The target is bacterial peptide deformylase.

Target sequence: MNIALLGEDVLRQTAQAVEDFSDAGLAAFIAKLKQAMLAAGGIGIAAPQVFDPRAVMIIASKANERYPDAPDMLPVVMINPTIISCSPEMEKGWEGCLSVPKLRGLVPRHRQVTFSYQDEQGTEHCLTWQGFLARIFQHEYDHLTGKVWLDRVESMADVIAEEVYFSRLQANR

Starting minibinder sequence: MNIEVKPLEIYKTRSGKRYIAVLITFEDGRKHQVFGILEEDSEFRLEFERYRFVIDENGNAEIEELEQ

Backbone model:
């Protein structure tokens, strides 16, 4: 699968809701999307990042050198996600994604989000996540509403080269 | 009012932070799963709907109903 880069139209469009959960094409797409995320070493991906206009995303939090605050969890496929509420408390954290190569930014996100989504069978779930998981959810959800993490930084001074970000991580060991 | 909090699992990150998954069962039987941060004092704090929860790592909860 090809990765849509910043400037591609699909990254700026509102994703289309999935209505037919029994479609074999949807199941095949989700399997490929998961493989693309894992191959890139990602902890989340949204369908627009691979030029698909559907409201589908996957979150697979896993601790690594890039994300030491990430709890390990099994991948969660989220279809038609919707934010129900957000905490007023915000916190900044480093983010990057495949669609904005070579850059990382210190991005403010709500510390807590309550949201709903449908699983691959169309069954609705409602959850509340805090901290790093709340951050990943908001990051991927933005892709479904035509936004990327650059849209959320408070200042361009909070955007750095990815090599600088990794150098900082190694120096703080 | 009877709101039940059941701890499901605690997750530890590489950085040493801890998360707790809890299941909240409301009096009408509605269930809501929360994945939250255990702070340094081993408590997880949540505001959800009209309630404020303070939940320890064992699932013991203090629950305050907020004014509307």
């Amino acid at each position: 699968m090809n990765i849509a880069l910043l400037g591609e139209d699909v990254l700026r469009q509102t994703a289309q809701a999935v209505e037919d959960f029994s479609d074999a094409g949807l199941a095949a797409f989700i399997a490929k999307l998961k493989q693309a995320m894992l191959a890139a070493g990602g902890i989340g991906i949204a369908a627009p990042q691979v030029f698909d206009p559907r409201a589908v995303m996957i979150i697979a939090s896993k601790a690594n050198e890039r994300y030491p605050d990430a709890p390990d969890m099994l991948p969660v496929v989220m279809i038609n996600p919707t934010i129900i509420s957000c905490s007023p408390e915000m916190e900044k954290g480093w983010e990057g994604c495949l669609s904005v190569p070579k850059l990382r930014g210190l991005v403010p996100r709500h510390r807590q989000v309550t949201f709903s989504y449908q699983d691959e069978q169309g069954t609705e779930h409602c959850l509340t996540w805090q901290g790093f998981l709340a951050r990943i959810f908001q990051h991927e959800y933005d892709h479904l509403t035509g936004k990327v993490w650059l849209d959320r930084v408070e200042s361009m001074a909070d955007v750095i080269a990815e090599e600088v970000y990794f150098s900082r991580l190694q120096a703080n060991r | 009012m009877n709101i039940e909090v059941k701890p499901l699992e605690i997750y530890k990150t590489r950085s040493g932070k801890r998360y707790i998954a809890v299941l909240i069962t409301f009096e009408d039987g509605r269930k809501h799963q929360v994945f939250g941060i255990l702070e340094e004092d081993s408590e997880f704090r949540l505001e959800f709907e009209r309630y404020r929860f303070v939940i320890d790592e064992n699932g013991n909860a203090e629950i305050e109903e907020l004014e509307q």

All structures and binding outcomes here are computed predictions, not laboratory measurements.

## Design 1: V34H+E47Q

V34H+E47Q is predicted to give a far worse binder than the reference, meaning the best design so far, which for now is the starting sequence. In the reference, binder Val34 on strand 3 rests against target Thr128, and the backbone of binder Glu47 on strand 4 hydrogen-bonds to target Gln112. The variant cannot be placed reliably on the target, so there are no new contacts to read, and neither swap can be blamed alone.

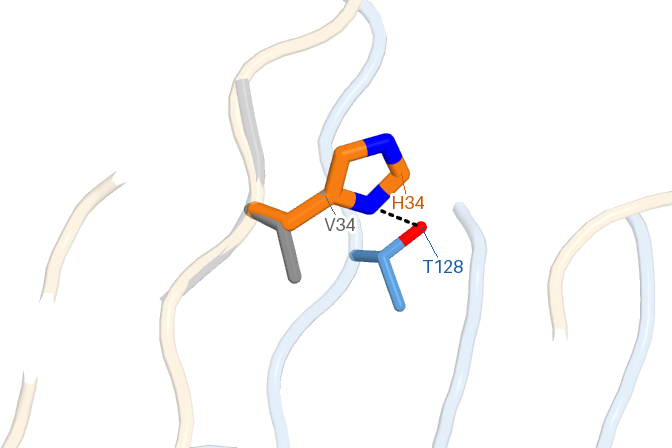
V34H beside target Thr128, with the old side chain in gray, the new one in orange and the target in blue. The close-ups each come from a single predicted structure, whose polar contacts are dashed; a bond that most other predictions lack is treated as absent in the text.

## Design 2: K17E+V34F

Grafting K17E+V34F onto the reference leaves its predicted grip about the same. Binder Lys17 on strand 2 forms a salt bridge with target Asp69, whereas Glu17 finds no lasting partner. Binder Phe34 lies against target Thr128, as valine does. The salt bridge may be dispensable, though the two swaps could also offset each other. Neither is kept.

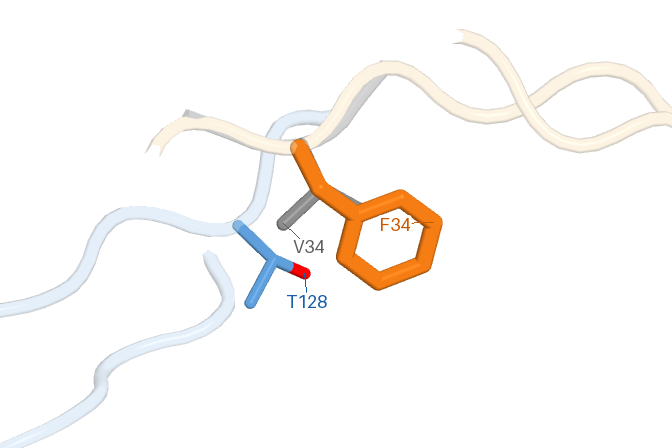
V34F beside target Thr128.

## Design 3: Y11N+L46V

Y11N+L46V weakens predicted binding. Binder Tyr11 on strand 1 only grazes target Pro71 and Asp72, and Asn11 makes no consistent contact. On strand 4, binder Val46 sits more firmly against target Gln112 and Thr128 than leucine does. Elsewhere, however, binder Tyr19 loses its hydrogen bond to the backbone of target Phe132, and binder Val34 comes off target Thr128. Such losses may outweigh the local gain.

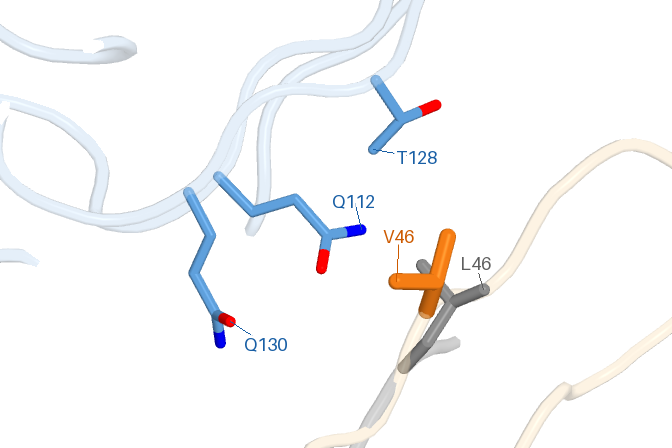
L46V with target Gln112, Thr128 and Gln130.

## Design 4: H32L

With H32L, expect a far worse binder. Binder His32 on strand 3 lies against target Cys126 and Leu127, hydrogen-bonding to the Cys126 backbone and to target Thr128. The leucine variant has no dependable docked arrangement. Leucine offers similar bulk but no side-chain donor or acceptor, which suggests that the polar ring matters here.

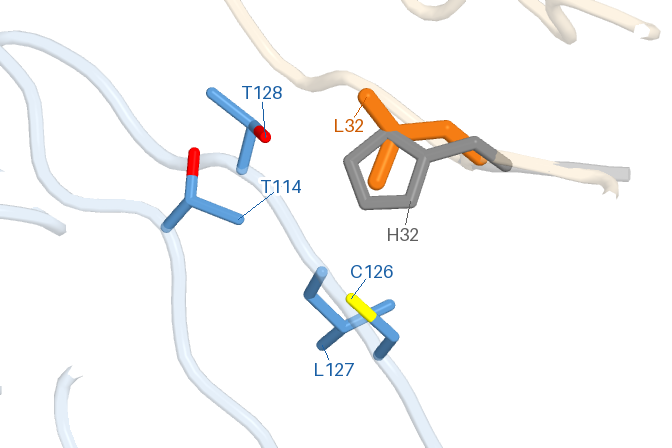
H32L with target Thr114, Cys126, Leu127 and Thr128.

## Design 5: Y19R+F35A

Putting Y19R+F35A into the reference loosens its modelled grip. Binder Phe35 on strand 3 nestles against target Pro71, Trp129 and Leu133. Alanine keeps the backbone hydrogen bonds to target Thr128 and Gln130 but gives up that hydrophobic packing. On strand 2, binder Arg19 still touches target Pro71, without tyrosine's bond to the target Phe132 backbone. Either loss could account for the drop.

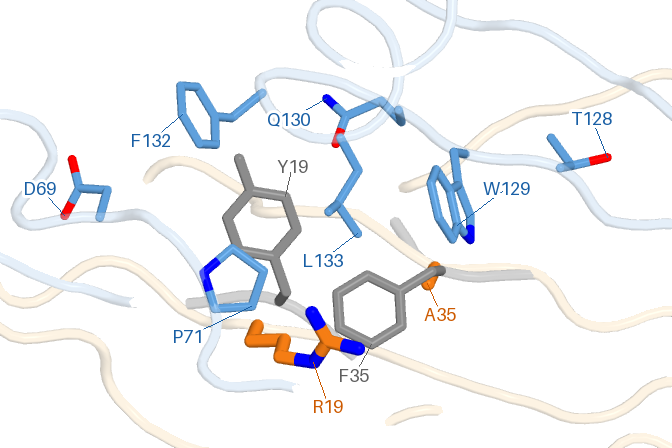
Y19R+F35A with target residues including Pro71, Trp129, Phe132 and Leu133.

## Design 6: F35Q+F44Y

F35Q+F44Y weakens computed binding. Binder Gln35 preserves the backbone pairing and reaches target Trp129, but not Pro71 or Leu133. Binder Tyr44 on strand 4 leans on target Gln130, just as phenylalanine does. A polar amide is plausibly a poor cover for the hydrophobic patch, although this pair cannot separate that effect from the tyrosine's.

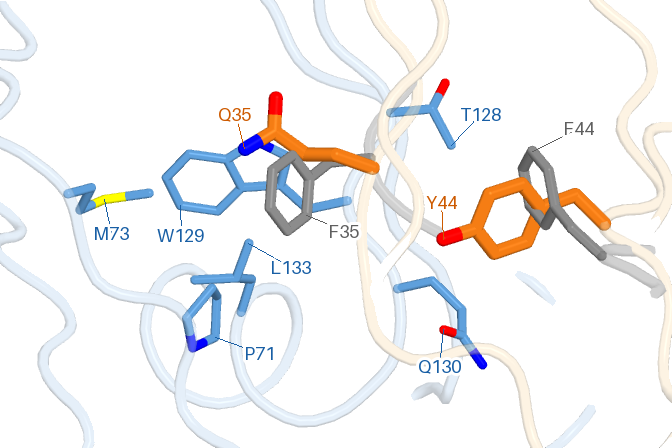
F35Q+F44Y with target residues including Pro71, Trp129, Gln130 and Leu133.

## Design 7: H32Q+G36S

H32Q+G36S comes out as a far worse binder in the prediction, and no trustworthy pose emerges. Glutamine can form hydrogen bonds, but it may not reproduce the geometry of binder His32 against target Cys126 and Thr128. Binder Gly36, which only brushes target Gln130, also gains a side chain within strand 3, so the cause remains open.

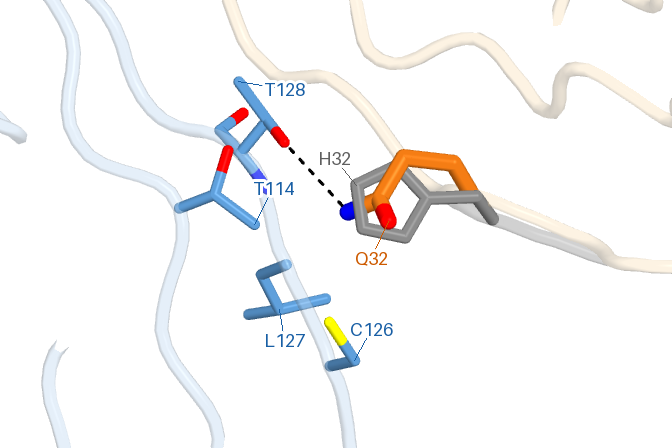
H32Q with target Thr114, Cys126, Leu127 and Thr128.

## Design 8: F44V

Grafting F44V onto the reference greatly improves its predicted grip, and this design becomes the reference. Binder Phe44 rests on target Gln130, which the smaller valine hardly reaches. Binder Phe48 gains contact with target Thr114, while binder Ser15 loses some of its hold on target Pro68 and Asp69. These contacts do not explain so large a gain. One possibility is that valine, a β-branched residue well suited to strands, helps strand 4 settle.

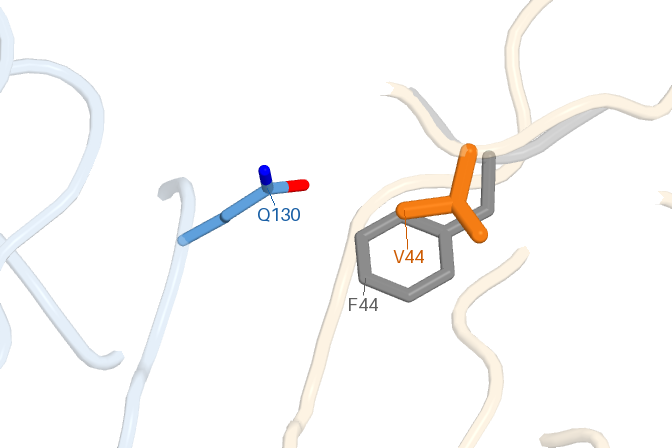
F44V beside target Gln130.

## Design 9: L46N

L46N sharply weakens predicted binding. Binder Leu46 only skims target Gln112, Thr128 and Gln130, yet with asparagine the complex can no longer be modelled with confidence. Leucine's main job may be to support the binder's own sheet, where a polar residue with low strand preference would fit poorly. Light target contact does not make a position free to change.

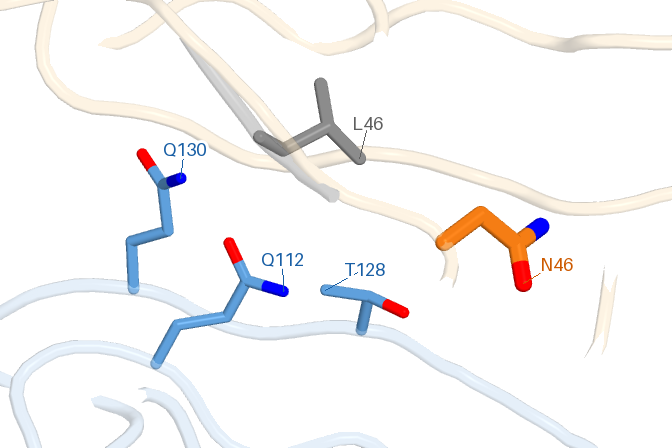
L46N laid onto the earlier design's pose, with target Gln112, Thr128 and Gln130.

## Design 10: E39Y

E39Y is predicted to make a worse binder. Glu39, in a binder loop, forms a salt bridge with target Arg111. Tyrosine lies against that arginine and hydrogen-bonds to it, but carries no charge. The likely lesson is that a neutral contact does not fully replace the charge pair.

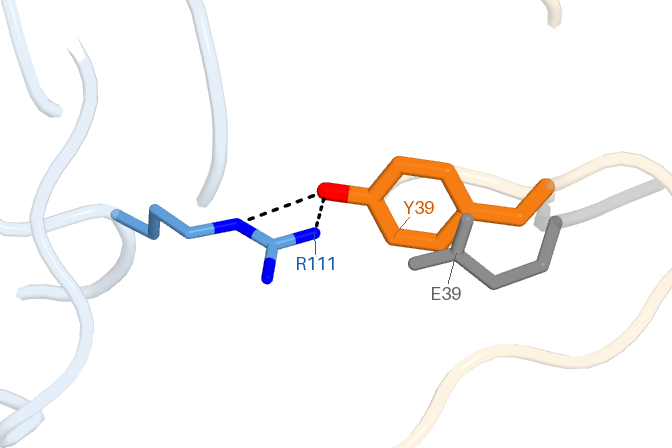
E39Y beside target Arg111.

## Design 11: I37D

Adding I37D to the reference improves its computed grip, so the swap is carried forward with F44V. Binder Ile37 on strand 3 touches target Gln130 and Gly131. Aspartate keeps the Gln130 contact and the backbone hydrogen bond to it, lets go of Gly131, and sits near the like charge of target Glu91. None of that explains a gain, though the positive charge of nearby target Arg111 may favor an acid here.

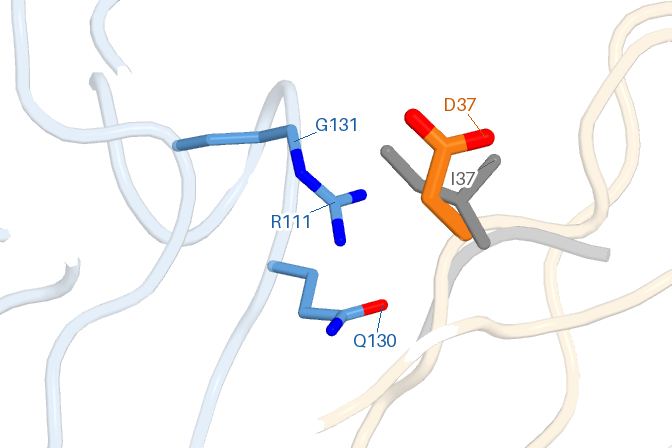
I37D with target Arg111, Gln130 and Gly131.

## Design 12: Y19I

Y19I greatly weakens modelled binding. Both side chains touch target Pro71, so the visible differences lie elsewhere. Binder Phe35 loses that proline as binder Tyr11 picks it up, and binder Thr13 and Ser15 lose hydrogen bonds to target Asp69. The Tyr19 ring may organize its binder neighbors, but these shifts do not clearly account for the size of the drop.

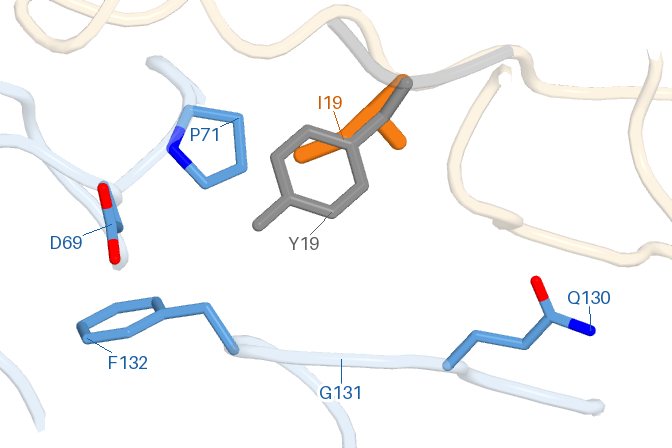
Y19I with target residues including Asp69, Pro71 and Phe132.

## Design 13: D37L

With D37L, the expectation is a worse binder. Binder Leu37 retains the backbone hydrogen bond to target Gln130 but loses aspartate's packing against it. Binder Arg14 and Ser15 regain backbone bonds to target Pro68, while bonds to target Asp69 disappear. Aspartate now outranks both isoleucine and leucine, suggesting a preference for a small acidic side chain over a greasy one.

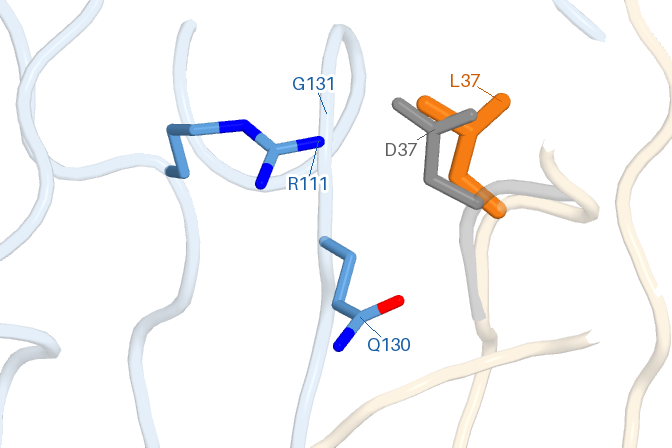
D37L with target Arg111, Gln130 and Gly131.

## Design 14: H32I

Introducing H32I into the reference loosens its predicted grip severely. Binder Ile32 still meets target Cys126, but lacks histidine's contact with target Leu127 and its hydrogen bond to Thr128. The bonds from binder Thr13 and Ser15 to target Asp69 also go. As with leucine, hydrophobic bulk seems an inadequate substitute for histidine.

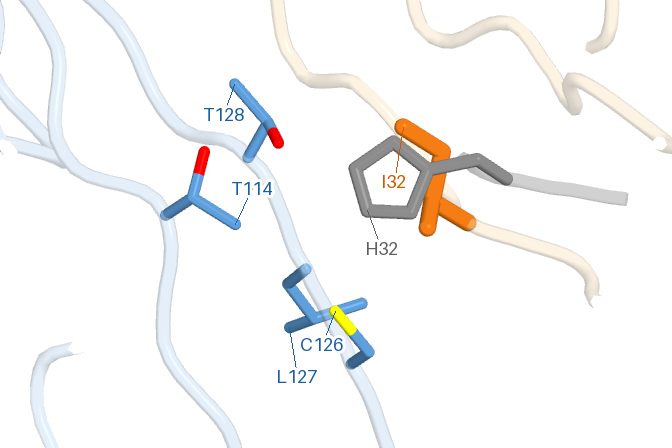
H32I with target Thr114, Cys126, Leu127 and Thr128.

## Design 15: H32V+Q33L

H32V+Q33L weakens computed binding by a wide margin and leaves no reliable pose. In the reference, binder Gln33 pairs backbone to backbone with target Thr128, which leucine could in principle also do. Valine cannot supply the side-chain hydrogen bond of binder His32. The earlier single swaps make H32V the stronger suspect, without clearing Q33L.

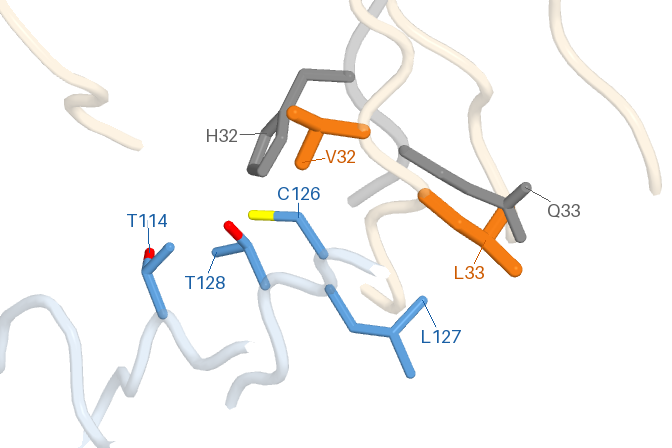
H32V+Q33L with target Thr114, Cys126, Leu127 and Thr128.

## Design 16: F35I+V44M

F35I+V44M yields a better predicted binder and becomes the reference, with Asp37 retained. Binder Ile35 keeps the backbone pairing and the contacts with target Trp129 and Leu133, while trading target Pro71 for Met73. Binder Tyr11 now covers both Pro71 and Met73, and binder Met44 lies against target Gln130, which valine scarcely reaches. In this model, binder Asp37 also forms a salt bridge with target Arg111. Fuller coverage of the hydrophobic patch could explain the gain, but neither swap can take the credit alone.

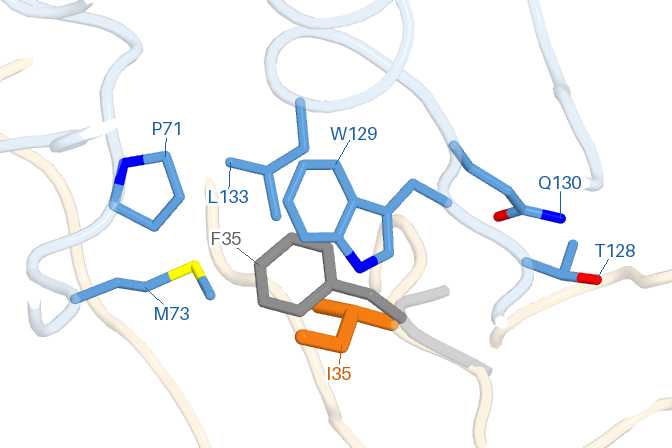
F35I with target residues including Pro71, Met73, Trp129 and Leu133.

## Design 17: Q33R

Grafting Q33R onto the reference leaves its modelled grip essentially unchanged, and the swap is not kept. Like glutamine, binder Arg33 rests on target Leu127 and pairs with the backbone of target Thr128. These contacts probably depend little on the tip of the side chain, where the new charge sits.

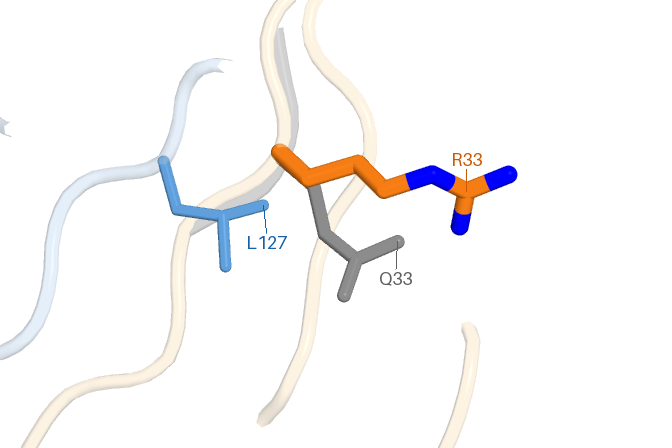
Q33R beside target Leu127.

## Design 18: H32Y

H32Y strongly weakens predicted binding. Binder Tyr32 touches target Cys126 but loses target Leu127 and the hydrogen bond to Thr128, much as isoleucine does. An aromatic ring with a polar group is apparently not enough. Histidine's compact size and the placement of its ring nitrogens are probably what suit this site.

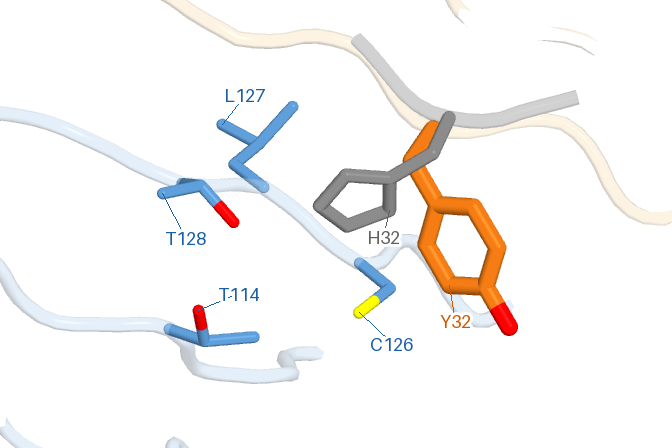
H32Y with target Thr114, Cys126, Leu127 and Thr128.

## What the predictions favor

The best overall is design 16, which carries F35I+I37D+F44M relative to the start and is predicted to bind far better.

Final sequence: MNIEVKPLEIYKTRSGKRYIAVLITFEDGRKHQVIGDLEEDSEMRLEFERYRFVIDENGNAEIEELEQ

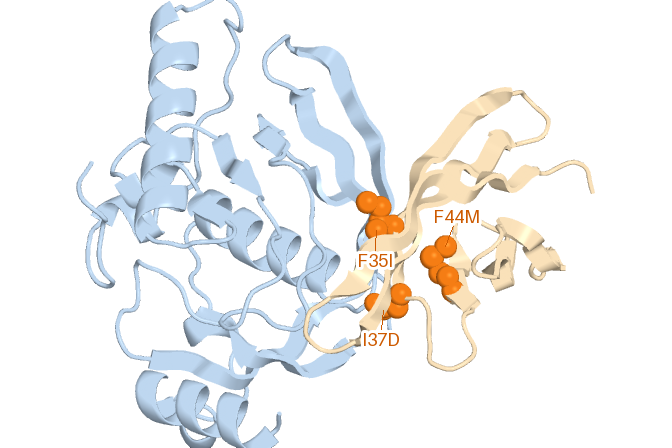
The whole final complex, with the target in pale blue, the binder in pale orange and the side chains that differ from the start as orange spheres.

The predictions favor a binder whose strand 3 pairs with the backbone of target Thr128 and Gln130 through binder positions 33 and 35. The clearest side-chain preference is binder His32, which hydrogen-bonds to target Thr128 while touching Cys126 and Leu127. Every design that replaces it fares far worse. Binder position 35 appears to need a substantial hydrophobic side chain against target Trp129 and Leu133, whereas position 33 accepts glutamine or arginine.

Around that strand, the models favor acids at binder positions 37 and 39, facing target Arg111, and tyrosine at binder position 19, by target Pro71 and Phe132. Binder Tyr11, Thr13, Arg14 and Ser15 cover the target loop around Pro68 and Pro71. At binder position 44, valine does much better than phenylalanine, and methionine works in combination with Ile35.

For predicted binding, avoid replacing binder His32 or Tyr19, removing either acid, or putting asparagine at position 46. Alanine and glutamine at position 35 also look unfavorable, though that evidence comes only from paired swaps.